# Fitting a helical minibinder to TRAP

A proline sits in a loop of our target, the signal transduction protein TRAP from Nosocomiicoccus, and both helices of a 71-residue minibinder lean against it. The structures and outcomes we discuss all come from computation, not from experiment.

Here is the target: MYFHKTNGTVDYLESLKEKYPNAHLQANPNTGILYYEDNEAKSEFETEQSYEIVDSKGDLSEDHPTYAVHIPAYGLGKSTIISHLSDFRSELDNVKGVKSYRIARKLDQDSYLVIVTFTSIDAYHDFKETDTFKNYLTQDVLKKFQNEESMFQDFATSQLYFTVKEVEQDEEDEF

And here is the starting binder: QFDIEDIESLRAMIEFLELMQDALRELYQYYFNNDDDDDDNDRIAYEIYRMYFIFYRLWRKYRRALEEAQQ

Predicted complex (target, then binder):
Amino acid sequence: MYFHKTNGTVDYLESLKEKYPNAHLQANPNTGILYYEDNEAKSEFETEQSYEIVDSKGDLSEDHPTYAVHIPAYGLGKSTIISHLSDFRSELDNVKGVKSYRIARKLDQDSYLVIVTFTSIDAYHDFKETDTFKNYLTQDVLKKFQNEESMFQDFATSQLYFTVKEVEQDEEDEF
Amino acid sequence: QFDIEDIESLRAMIEFLELMQDALRELYQYYFNNDDDDDDNDRIAYEIYRMYFIFYRLWRKYRRALEEAQQ
Repeated sequence: MYFHKTNGTVDYLESLKEKYPNAHLQANPNTGILYYEDNEAKSEFETEQSYEIVDSKGDLSEDHPTYAVHIPAYGLGKSTIISHLSDFRSELDNVKGVKSYRIARKLDQDSYLVIVTFTSIDAYHDFKETDTFKNYLTQDVLKKFQNEESMFQDFATSQLYFTVKEVEQDEEDEF
Repeated sequence: QFDIEDIESLRAMIEFLELMQDALRELYQYYFNNDDDDDDNDRIAYEIYRMYFIFYRLWRKYRRALEEAQQ
């Protein structure tokens, strides 16, 4: 099972989604994301990142907040990140408000993508306060998998994505 | 009265909406930070996202109106 994504402007990705209506489109002020899953290692996108899914639960949702963490791993981090993410997954099963998740390994390099979809924005904010987040996904924790000697080293990064559909997502029960 | 089909008024509104989106993106980047463990920053970032999306949807509406007015 493979996860495929491309990032770009929301306007461009909305046009691209017309050609791939089963792909999920989400965004934040920084970027848009268009993504889908299948059984093929090669994606339909011209500029894509593709990942092998190593752990999954639930269904991804275009309509729910989606937290994505990219974790590069170097040196000894390549051997320890697998057990780190396995422990994270086990802890994640006890977190309230998690709708679904994916843990995936990039096909062309030693990096991992963690995707967690939440039932609501409040569930995401609550998650950020948990020991599960603090022990597994903070920059301080993720730095141990990174090469500190490289001046141009890749850092762990995260994004929070939301629906772009014309629904009233800014109504009731939001701040 | 502002007429949404007036080409010059549509272009001015589109430019204003683009400036608002750019400003909100910069504010979002300031508040959304994985290294900052500050809960209030993530909540502020969410409110900035909500405002950003309002301006984005208006921008798309006005851009479409401009395209139709030029046809």

That proline is the target's P29. Around it the site takes in a strand carrying F162, a helix bearing I121, H125 and K128, and an acidic patch at D11 and E14. Each variant is built on, and compared with, the best binder so far, which we call the working design.

## Around the proline and the acidic patch

The F53M, L58R, K61R variant is predicted to bind much more strongly. All three mutations lie in helix 2. The binder's F53 rests on target T163 and V164, whereas methionine keeps only V164, and positions 58 and 61 make no lasting contact before or after. The whole binder also shifts: its Y28 reaches target F162, and its R43 leaves target H125. That resettling may explain the gain, but we cannot credit any one mutation. All three enter the working design.

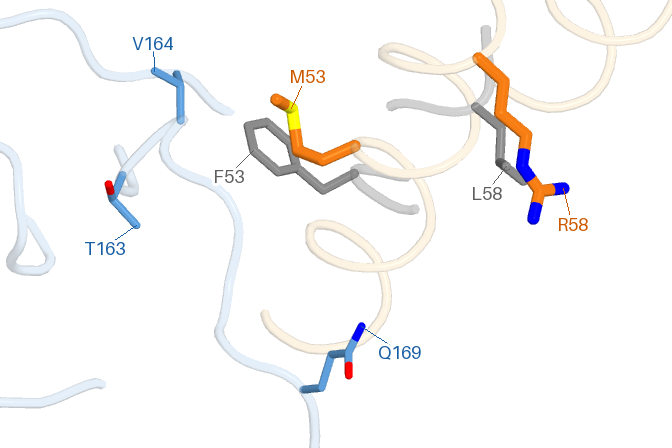
F53M and L58R near target T163, V164 and Q169, with old side chains in gray, new ones in orange and target residues in blue. Throughout, dashed lines are the polar contacts of just the one model drawn; only those that persist from model to model count as bonds in the text.

According to the prediction, Y28W with Y52L makes the binder worse at holding the target. In helix 1, tryptophan stays on target N28 and P29 but trades F162 for N30. In helix 2, leucine still touches target P29. Perhaps the larger ring fits poorly, or the proline prefers an aromatic face to leucine. We keep neither.

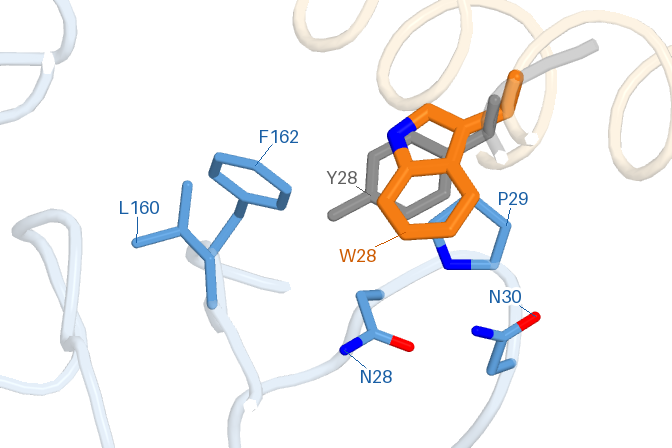
Y28W beside target N28, P29, N30 and F162.

Combining R25Q, R50K and R60K has essentially no effect on predicted binding. Glutamine at binder position 25 still lies against target P29 but loses arginine's hydrogen bond to its backbone. Position 50 hardly reaches the target anyway. At 60, lysine preserves the salt bridges to target D11 and E14, as another positive side chain well might. The working design stands.

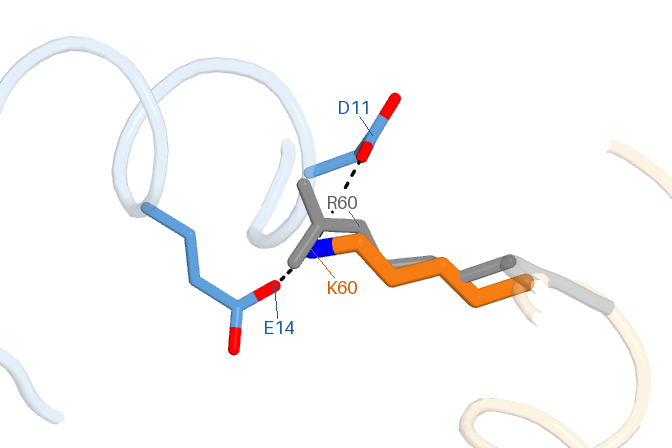
R60K facing target D11 and E14.

## The target's strand and helix

As long as F32Y and R43Y are included, the binder is expected to outbind the working design. In helix 1, F32 touches only target L160, while tyrosine lies along S158, Q159 and L160, hydrogen bonding to S158 and the Q159 backbone. In helix 2, Y43 replaces a salt bridge to target D122 with a hydrogen bond and settles against I121, D122 and H125. A ring tipped with a hydroxyl seems to suit these partly polar surfaces, though either mutation could supply the gain. Both are carried forward.

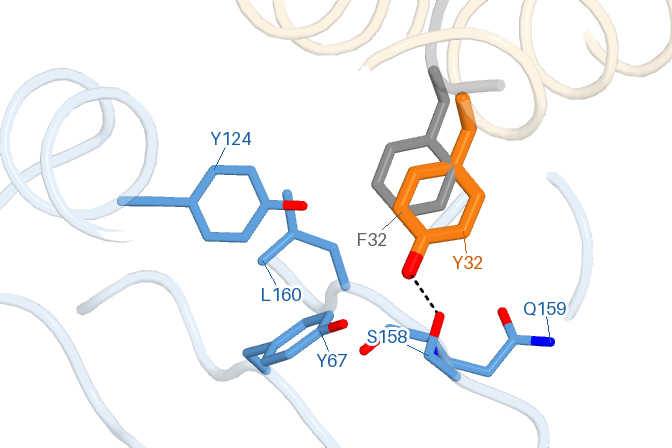
F32Y with target Y124, S158, Q159 and L160.

The Y43S, Y49D variant is predicted to bind far less strongly. Serine hydrogen bonds to target H125 but gives up the ring's contact with that helix. The binder's Y49 spans target A27, N28, P29 and F162 and bonds to the T163 backbone, whereas aspartate retains only P29 and F162. Lost surface and a charge beside nonpolar groups are both plausible costs, so the tyrosines stay.

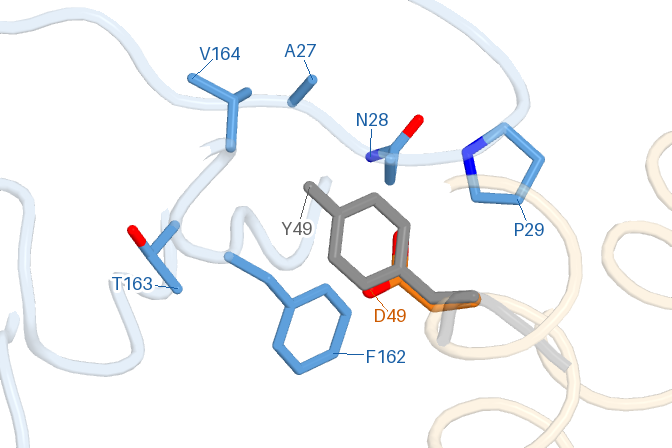
Y49D among target A27, N28, P29, F162 and T163.

By the prediction, F16Y, D39E and Y46L leave the binder no better or worse at holding the target. Position 16 stays clear of the interface. In the binder's loop, E39 only grazes target H125, where D39 makes a backbone hydrogen bond. Leucine at 46 covers target I121 and F162 as tyrosine does, suggesting that nonpolar contact is enough there. None is adopted.

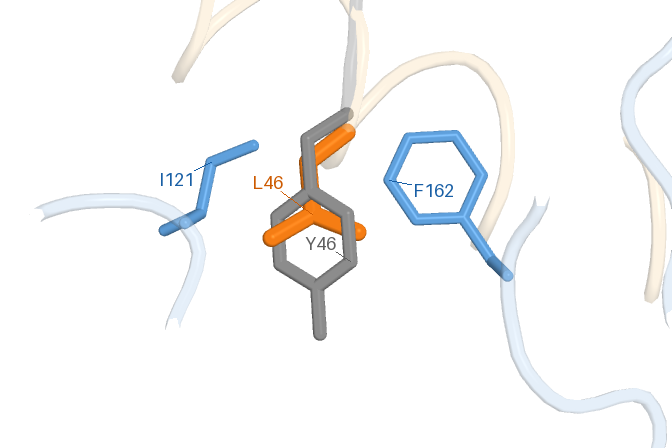
Y46L against target I121 and F162.

## Where the proline loop meets the strand

Y28F with Y46L has no appreciable effect on modelled binding. Phenylalanine loses target N30 but still bridges N28, P29 and F162, and leucine again covers target I121 and F162. Both hydroxyls look dispensable, but with no gain the working design is unchanged.

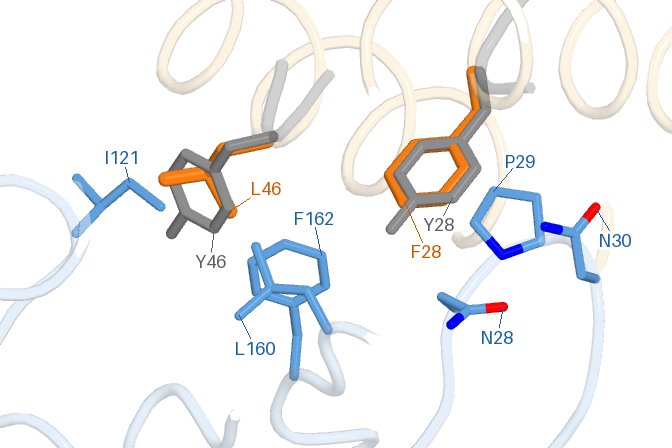
Y28F and Y46L with target N28, P29, N30, I121 and F162.

With Y28K, Q29E and D35N included, the binder is expected to fall far short of the working design. These helix 1 mutations remove the ring lying on target P29 and F162, put a charge on the residue that hydrogen bonds to target N30, and neutralize the partner of target K128. The variant cannot be placed on the target with confidence, so we cannot describe new contacts or divide the blame. We set it aside.

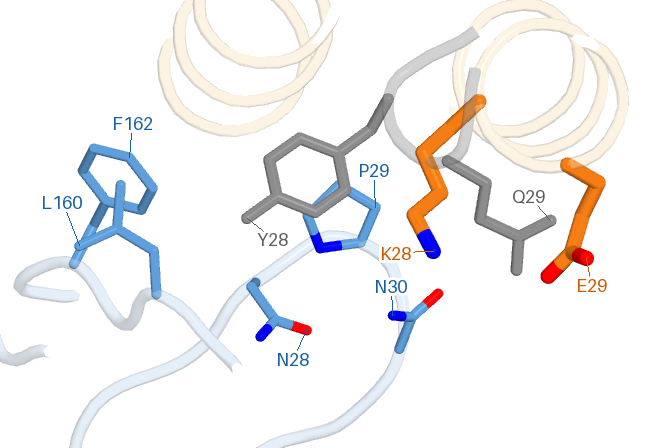
Y28K and Q29E with target N28, P29, N30 and F162.

The F16Y, Y28F variant is predicted to bind about as strongly as the working design. Position 16 stays off the interface, and phenylalanine again holds target N28, P29 and F162. This supports the idea that the ring is what counts at binder position 28. Neither mutation is retained.

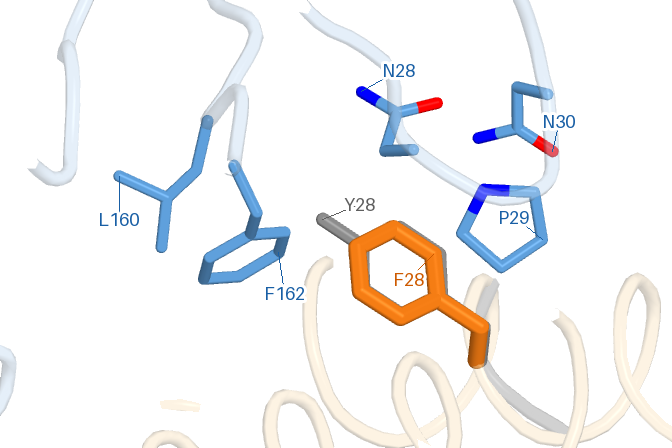
Y28F beside target N28, P29, N30 and F162.

According to the prediction, R25T, D42H and Y49Q make the binder much worse at holding the target. Threonine touches target P29 but loses the backbone bond and N30. Histidine at 42 keeps the hydrogen bond to target H125 and swaps Y124 for K128. Glutamine at 49, like aspartate earlier, lets go of target A27, N28 and T163. Because glutamine is neutral, the missing tyrosine may be the shared problem, although neither variant isolates it. All three are dropped.

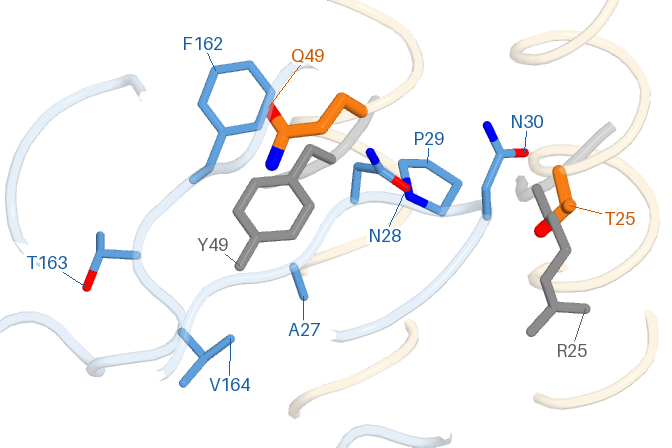
Y49Q and R25T around target A27, N28, P29, N30 and F162.

R25Y, Y49F and R50K together weaken predicted binding. Phenylalanine keeps the packing of the binder's Y49 but cannot bond to the backbone of target T163. Likewise, tyrosine at 25 covers target P29 and N30 without arginine's backbone bond. Since losing that bond at 25 is tolerated earlier, alongside the same peripheral R50K, suspicion falls on the missing hydroxyl at 49 or the new bulk at 25. The working design stays.

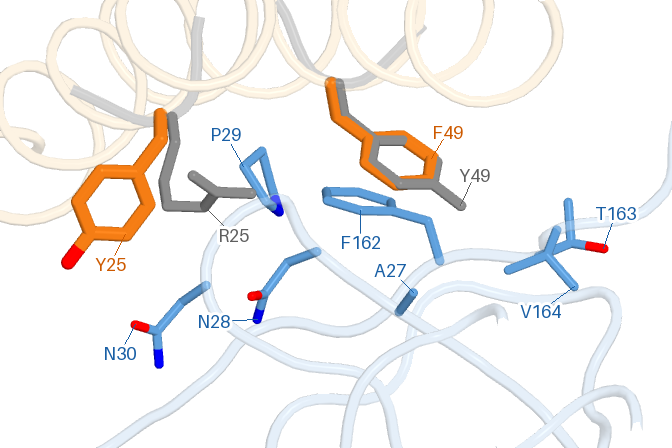
Y49F and R25Y with target P29, N30, F162 and T163.

## The flanks of the site

With Y46L, Y52W and R57Y, the binder is expected to track the working design closely. Leucine behaves as before, and tryptophan adds target V10 to its contact with P29. Tyrosine at 57 exchanges arginine's bonds to the backbone of target V164 and K165 for one to E14, while the binder's R60 loses its salt bridge to target D11. Gains and losses may cancel, and nothing is carried forward.

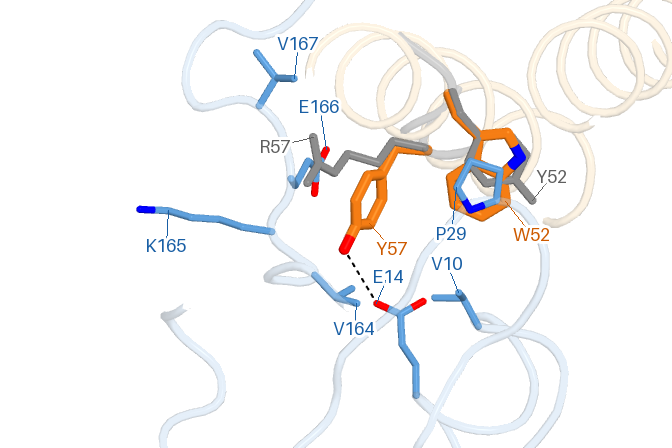
R57Y and Y52W near target V10, E14, P29, K165 and E166.

The Y28M, Y43K, R61H variant is predicted to bind less strongly. Methionine reaches only target P29, and the binder's R25 comes off that loop. Lysine forms a salt bridge with target D122 and touches H125, but abandons I121. Position 61 merely loses a glancing contact with target E171. Flexible chains seem to be poor substitutes for one or both rings, so we keep the working design.

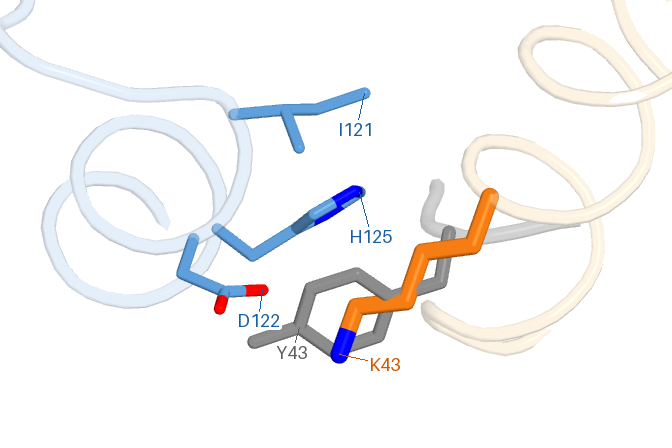
Y43K facing target I121, D122 and H125.

The prediction has D35E with R57K making the binder neither better nor worse at holding the target. Glutamate preserves the hydrogen bond to target Y124 and the salt bridge to K128. Lysine only brushes target V164, K165 and E166, which again suggests that arginine's backbone bonds there add little. We adopt neither.

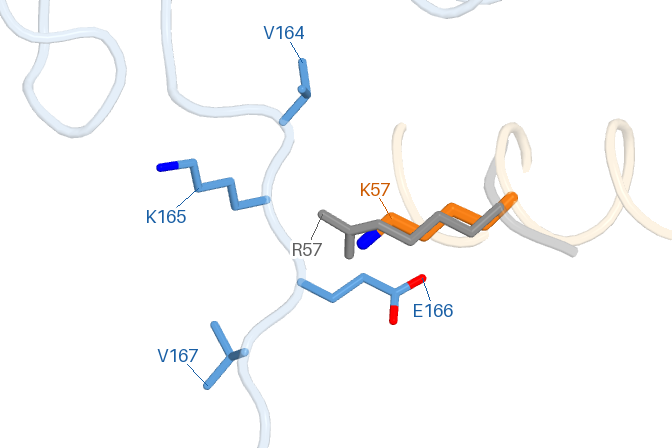
R57K alongside target V164, K165, E166 and V167.

R25S with R60N leaves computed binding about the same. Serine, though small, keeps the bond to the backbone of target P29 and also hydrogen bonds to N30. Asparagine gives up the salt bridges to target D11 and E14. The contacts do not settle why that costs so little, though salt bridges exposed to water often contribute weakly. These mutations are left out too.

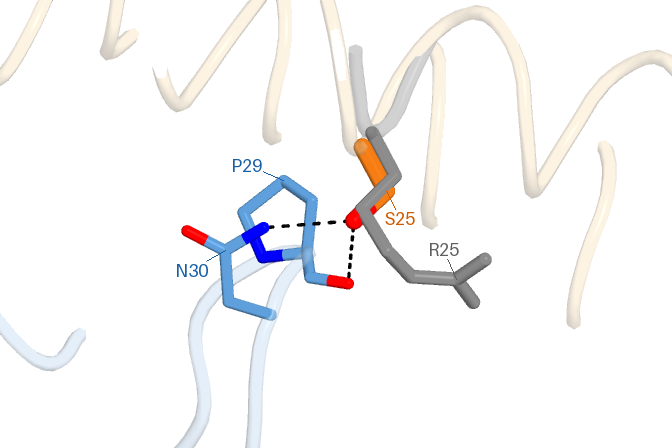
R25S next to target P29 and N30.

## The whole interface

The best design overall carries F32Y, R43Y, F53M, L58R and K61R. Its interface is modelled with confidence, and it is predicted to bind far better than the starting binder.

Here is its sequence: QFDIEDIESLRAMIEFLELMQDALRELYQYYYNNDDDDDDNDYIAYEIYRMYMIFYRRWRRYRRALEEAQQ

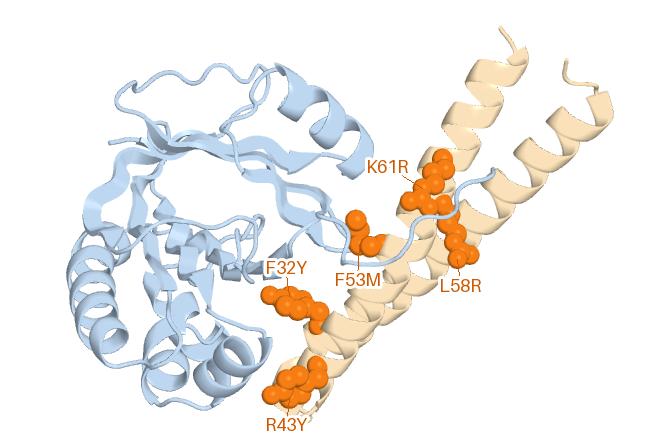
The final complex, with the target in pale blue, the binder in pale orange and side chains that differ from the start as orange spheres.

So what does this target want? The predictions favor aromatic rings around its P29 and F162: tyrosine or phenylalanine at binder position 28, and tyrosine at 49, where it can also bond to the target's backbone. They favor the tyrosine pair at 32 and 43, combining packing with hydrogen bonds on the target's strand and helix. They also favor the binder's M53, R58 and R61, though only tested as a group.

There is more freedom elsewhere on the binder. Position 46 accepts leucine, 52 tryptophan, 35 either acid, and 25 glutamine or serine, while 57 and 60 need not be arginine. What the predictions discourage, always from mutations made in combination, is tryptophan at 28 paired with leucine at 52, and above all replacing the rings at 28, 43 and 49 with small, flexible or charged side chains.